Binder mutations at the BTBD19 interface

The target is human BTB/POZ domain-containing protein 19 (BTBD19).

Target sequence: MEPLGLVVHGKAEPFSAALRSLVNNPRYSDVCFVVGQERQEVFAHRCLLACRCNFFQRLLGTEPGPGVPSPVVLSTVPTEAFLAVLEFLYTNSVKLYRHSVLEVLTAAVEYGLEELRELCLQFVVKVLDVDLVCEALQVAVTFGLGQLQERCVAFIEAHSQEALRTRGFLELSAAALLPLLRSDKLCVDEAELVRAARSWARVGAAVLERPVAEVAAPVVKELRLALLAPAELSALEEQNRQEPLIPVEQIVEAWKCHALRRGDEARGAPCRRRRGTLPREHHRFLDLSFK

Starting binder sequence: STIVPIRIWAYKHSPERIIAFAWEMAREHAEEGWEIFIRIYGGSPDMLREILEALKELLEKAGLKVEVEIKDGTIYIEARE

All structures and effects on binding described here are computed by a model rather than measured.

1. Is W34Y an upgrade? Yes, a predicted upgrade. In a binder loop, W34 rests against target S70, whereas the smaller tyrosine only grazes target S70 and P71. A large ring seems unnecessary here, though the lighter contact does not explain the gain. Y34 joins the running best.

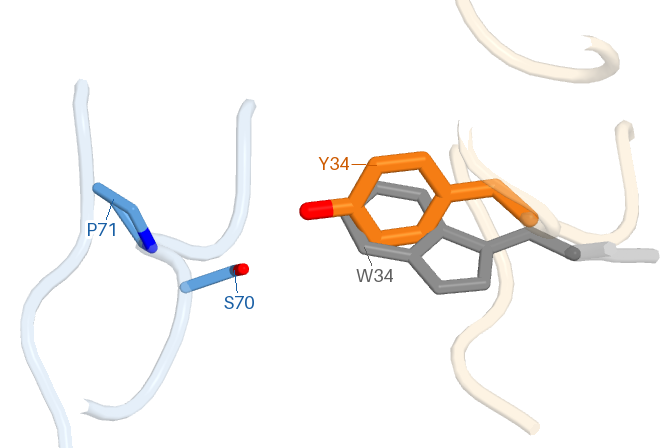
W34Y beside target S70 and P71, with the old side chain in gray, the new one in orange and target residues in blue. Dashes in these pictures mark polar contacts in a single prediction; the discussion ignores those that don't recur across predictions.

2. Is I3Q/Y11H likely to make the binder stickier toward the target? No, it is predicted to be less sticky. On the binder's first strand, I3 packs against target L59, which the polar glutamine hardly reaches. In the loop after that strand, H11 keeps the tyrosine's contacts with target Q138 and S173. Binder T2 picks up contacts with target L59, but binder R39 loses its salt bridge to target E110. Either mutation could be responsible, and neither is kept.

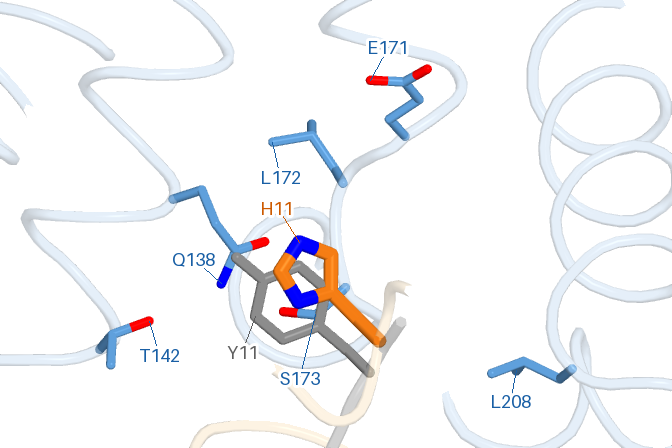
Y11H among target Q138, T142, E171, L172, S173 and L208.

3. True or false: I6T/A10Y would cost the binder some of its binding to the target. True, and the predicted loss is large. Binder I6, on the first strand, only brushes target T76, and loop residue A10 only brushes target L208. The candidate cannot be placed reliably on the target, so there are no new contacts to read. A more polar strand residue or a bulky ring in place of alanine might disturb the binder's own shape. The running best stands.

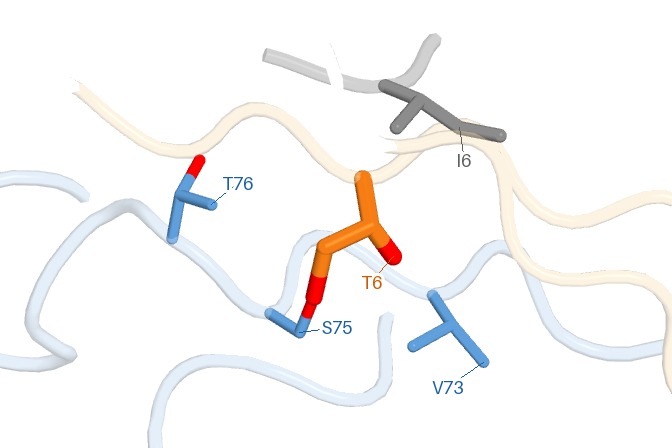
I6T near target V73, S75 and T76.

4. Would Y11F/R39N be a step backward for this binder? No, the prediction is more like standing still. Binder F11 still lies against target Q138 and S173 without the tyrosine hydroxyl. On the second strand, binder R39 has a salt bridge to target E110 and a hydrogen bond to its backbone, while the short, neutral asparagine makes no lasting contact. New contacts elsewhere, including a hydrogen bond from the backbone of binder P5 to target T76, may offset that loss. The pair is not carried forward.

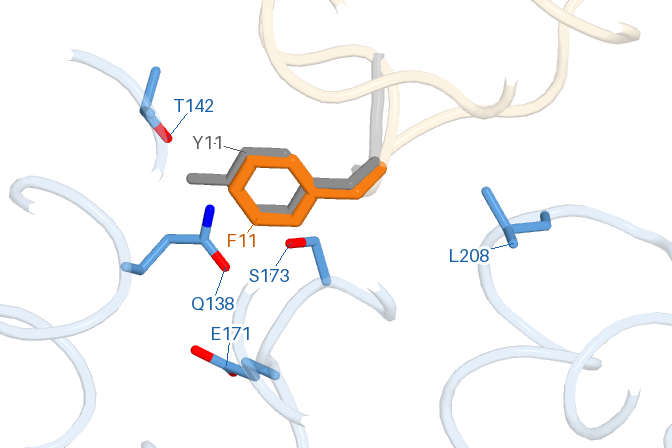
Y11F among target Q138, T142, E171, S173 and L208.

5. Is the Y11W/H29Y variant a poorer binder of the target than the running best? No, it is predicted to be a better one. Binder W11 keeps the packing against target Q138 and S173 and adds a hydrogen bond to the backbone of target E171. On the first helix, binder Y29 stays against target V73, as the histidine does, and gains a hydrogen bond to the target's R39. Each larger ring thus combines packing with a new polar contact, and either or both may account for the gain. Both enter the running best.

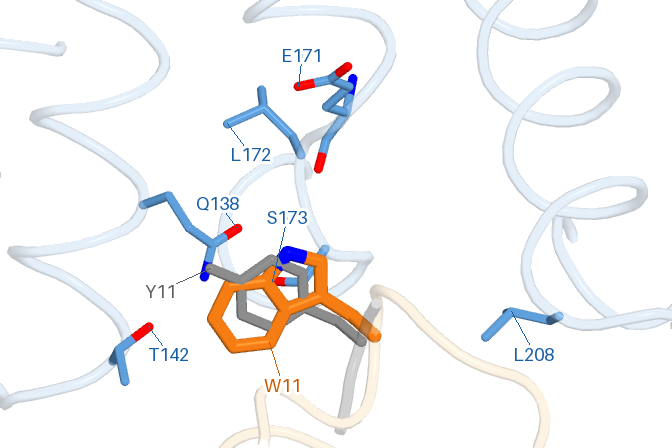
Y11W among target Q138, T142, E171, L172, S173 and L208.

6. Is S14Y/Y29H an upgrade? No, it is modelled as a severe downgrade. In the running best, loop residue S14 makes a backbone-to-backbone hydrogen bond with target V207 and nestles against target L208 and E209, while binder Y29 engages target R39 and V73. The candidate has no dependable bound arrangement. Earlier designs accommodate H29, so crowding by a ring at position 14 is a plausible cause, though the two effects are not separated. Both mutations are dropped.

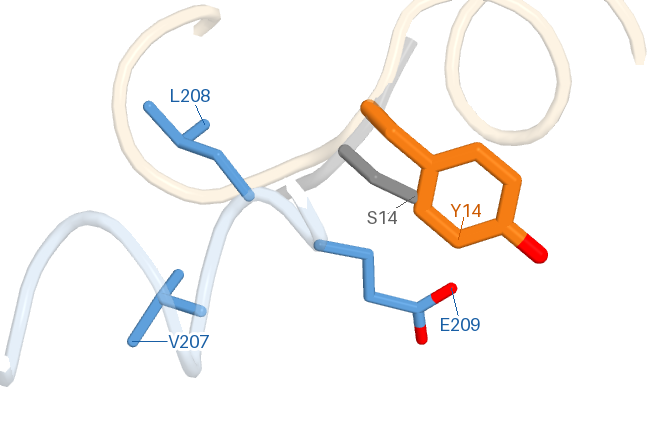
S14Y beside target V207, L208 and E209.

7. Is F37Y likely to make the binder stickier toward the target? No, predicted binding is about unchanged. Neither phenylalanine nor tyrosine holds a steady contact with the target from this spot on the second strand, so the added hydroxyl apparently finds no partner there. Binder M47 gains packing against target L208, while binder residues 2 to 4 lose some of theirs. The running best keeps F37.

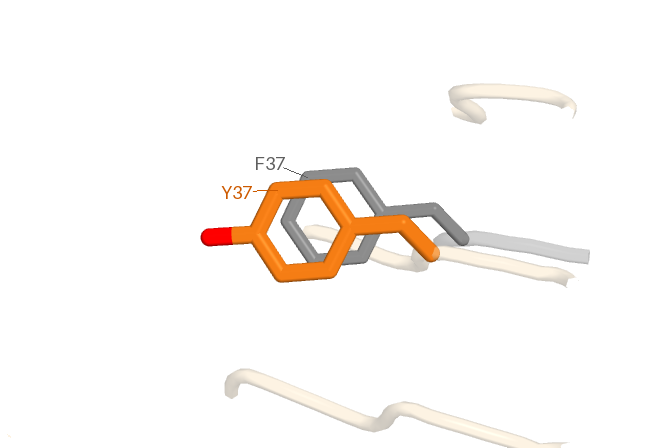
F37Y on the binder, with no target residue near enough to be drawn.

8. True or false: W11Y would cost the binder some of its binding. True, much of the predicted binding is lost. This reversion removes the tryptophan that sits against target Q138 and S173 and bonds to the backbone of target E171, and the binder's placement becomes uncertain. That suggests W11 matters in its own right. Its contacts do not explain the size of the drop, however, since earlier designs dock with Y11 when position 29 is histidine. W11 stays.

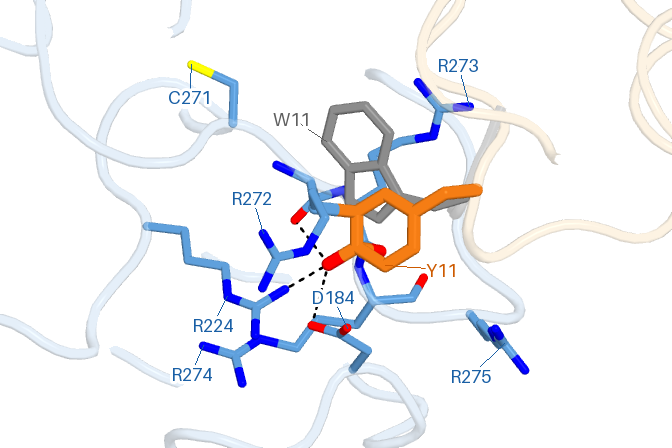
W11Y, with the old binder laid onto the new pose, near target D184, R224 and C271 to R275.

9. Would R39T be a step backward for this binder? Yes, computed binding worsens sharply. Binder R39 forms a salt bridge with target E110, and with threonine there the model finds no convincing complex. Lost charge is unlikely to be the whole story, because candidate 4 gives up the same bridge at little net cost. Threonine's branched shape or the different residues at positions 11 and 29 may matter. The arginine is retained.

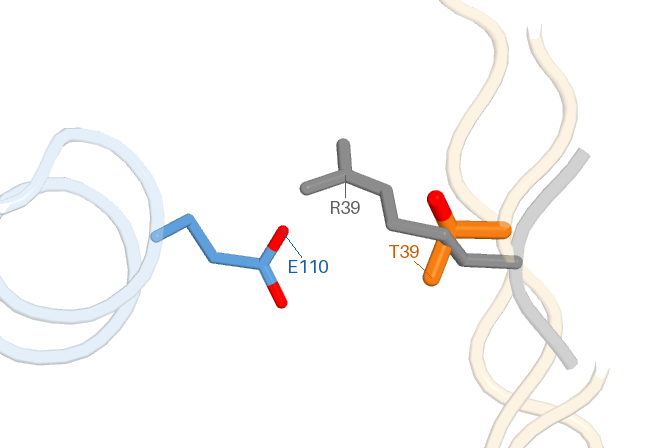
R39T on the binder, with target E110.

10. Is the F37W variant a poorer binder than the running best? No, it is expected to bind better. Where binder F37 has no stable contact, W37 lies against target F55 and R58, and binder P5 also gains contact with target L59. The larger double ring probably spans a gap to this target helix that neither phenylalanine nor tyrosine can close, offering a broad face to both an aromatic ring and an arginine. W37 is carried forward.

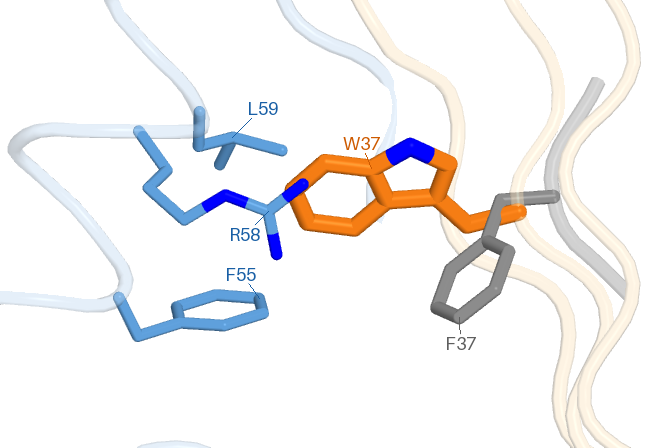
F37W beside target F55, R58 and L59.

11. Is I6D an upgrade? No, a predicted downgrade. Binder I6 just skims target T76, and the aspartate likewise skims target S75 and T76. The clearer change is next door, where binder R7 loses two hydrogen bonds with target T76. Aspartate suits strands poorly compared with isoleucine, so it may unsettle the segment that positions R7. The running best keeps I6.

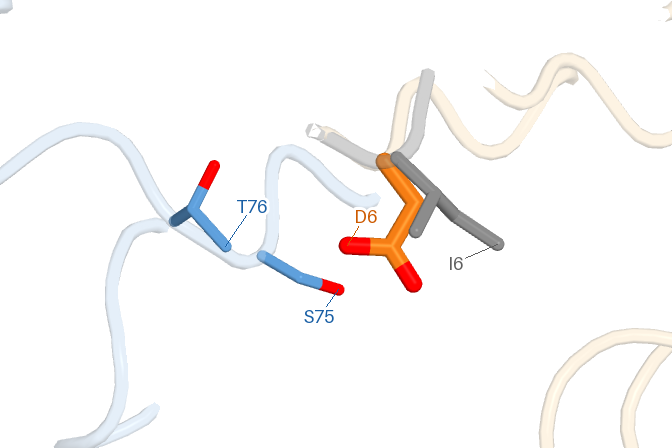
I6D near target S75 and T76.

12. Is R7H likely to make the binder stickier? No, it is predicted to be far less sticky. From the first strand, binder R7 hydrogen-bonds with target T76 and forms salt bridges with both target E103 and E110. The histidine candidate yields no trustworthy bound structure. Being shorter and mostly uncharged, histidine probably cannot serve two glutamates at once. R7 remains.

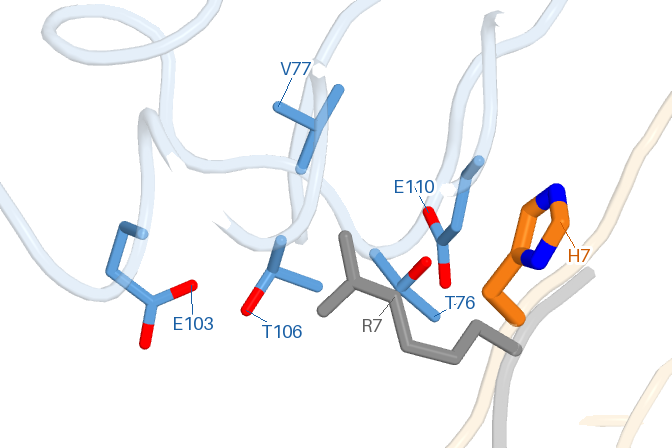
R7H among target T76, V77, E103, T106 and E110.

13. True or false: G42L would cost the binder some of its binding. True, modelled binding falls. Binder G42, in a loop, has no regular contact with the target, whereas leucine presses against target V141 and T142. But binder W11 loses its own contact with T142, binder Y41 stops packing against target E110, and binder E16 ends up near the like-charged target E209. The added bulk may displace more useful contacts, or the loop may need glycine's flexibility. G42 stays.

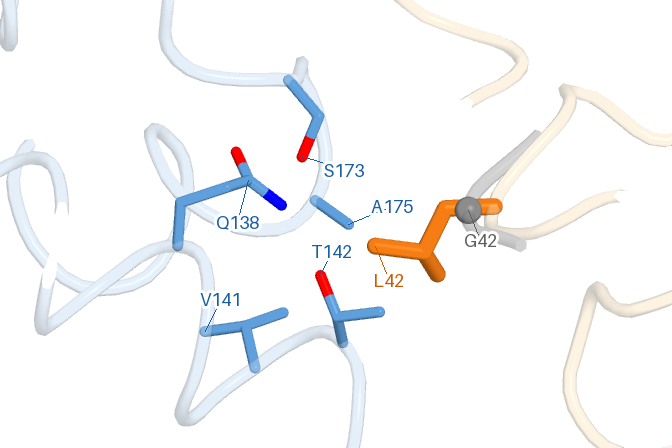
G42L among target Q138, V141, T142, S173 and A175.

14. Would P5M be a step backward for this binder? No, it is predicted to be a long step forward. On the first strand, binder P5 packs against target F55, L59 and L74. Methionine keeps only F55 of these, but forms backbone-to-backbone hydrogen bonds with target V73 and S75. Binder I3 now pairs with the backbone of target V73 too, and the backbone of binder R7 bonds to target S75 in place of T76. Proline lacks a backbone NH and interrupts strand pairing, so replacing it probably lets the binder and target strands zip together. M5 joins the running best.

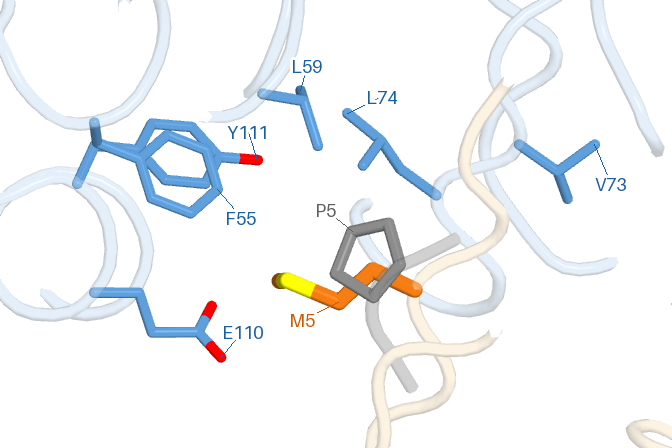
P5M among target F55, L59, V73, L74, E110 and Y111.

15. Is the S14L/R17I variant a poorer binder than the running best? Yes, a poorer one by prediction. Binder S14 hydrogen-bonds to target E209, and binder R17, on the first helix, forms a salt bridge with the same glutamate. Leucine lies against target L208 and R210 but offers no such bond, and isoleucine makes no steady contact. Binder E16 also loses its salt bridge to target R210. This charged target loop seems to prefer polar partners, though the blame cannot be divided between the mutations. Neither is kept.

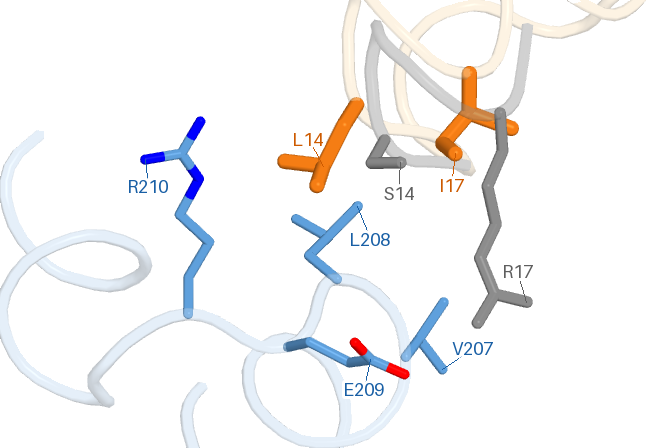
S14L/R17I beside target V207, L208, E209 and R210.

The best design overall is candidate 14, which carries P5M/Y11W/H29Y/W34Y/F37W and is predicted to bind far better than the starting binder.

Final binder sequence: STIVMIRIWAWKHSPERIIAFAWEMAREYAEEGYEIWIRIYGGSPDMLREILEALKELLEKAGLKVEVEIKDGTIYIEARE

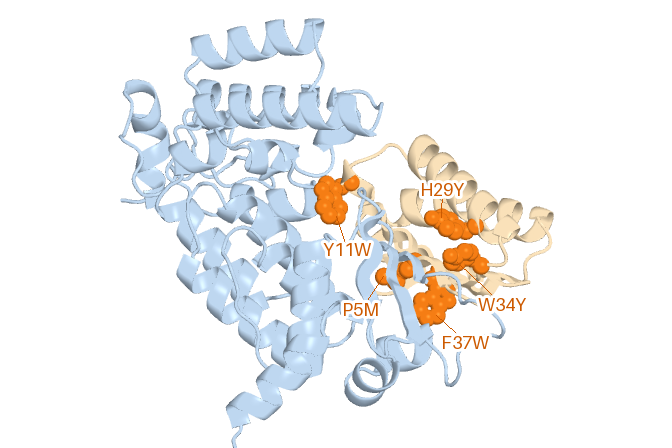
The whole final complex, with the target in pale blue, the binder in pale orange and the side chains that differ from the start as orange spheres.

For this target, the predictions favor a binder whose first strand pairs with the backbone of target V73 and S75. That calls for a residue with a free backbone NH at position 5, such as methionine, with isoleucine retained at positions 3 and 6. They also favor a long, positive side chain at binder position 7 to reach target E103 and E110.

Aromatic rings carry much of the remaining modelled interface. Binder W37 covers target F55, R58 and L59, and binder W11 meets target Q138, T142, S173 and the backbone of E171. Binder Y29 and Y34 both lie against target V73. Binder W9 and Y41 both meet target F143, though no candidate varies them. At target E209 and R210, the favored partners are a small polar S14 and the complementary charges of R17 and E16.

The predictions disfavor proline at binder position 5, aspartate at 6, histidine at 7, a return to tyrosine at 11, threonine at 39, leucine at 42, and hydrophobic replacements at 14 and 17 together. Extra bulk appears to help where it reaches the target without displacing the contacts around it.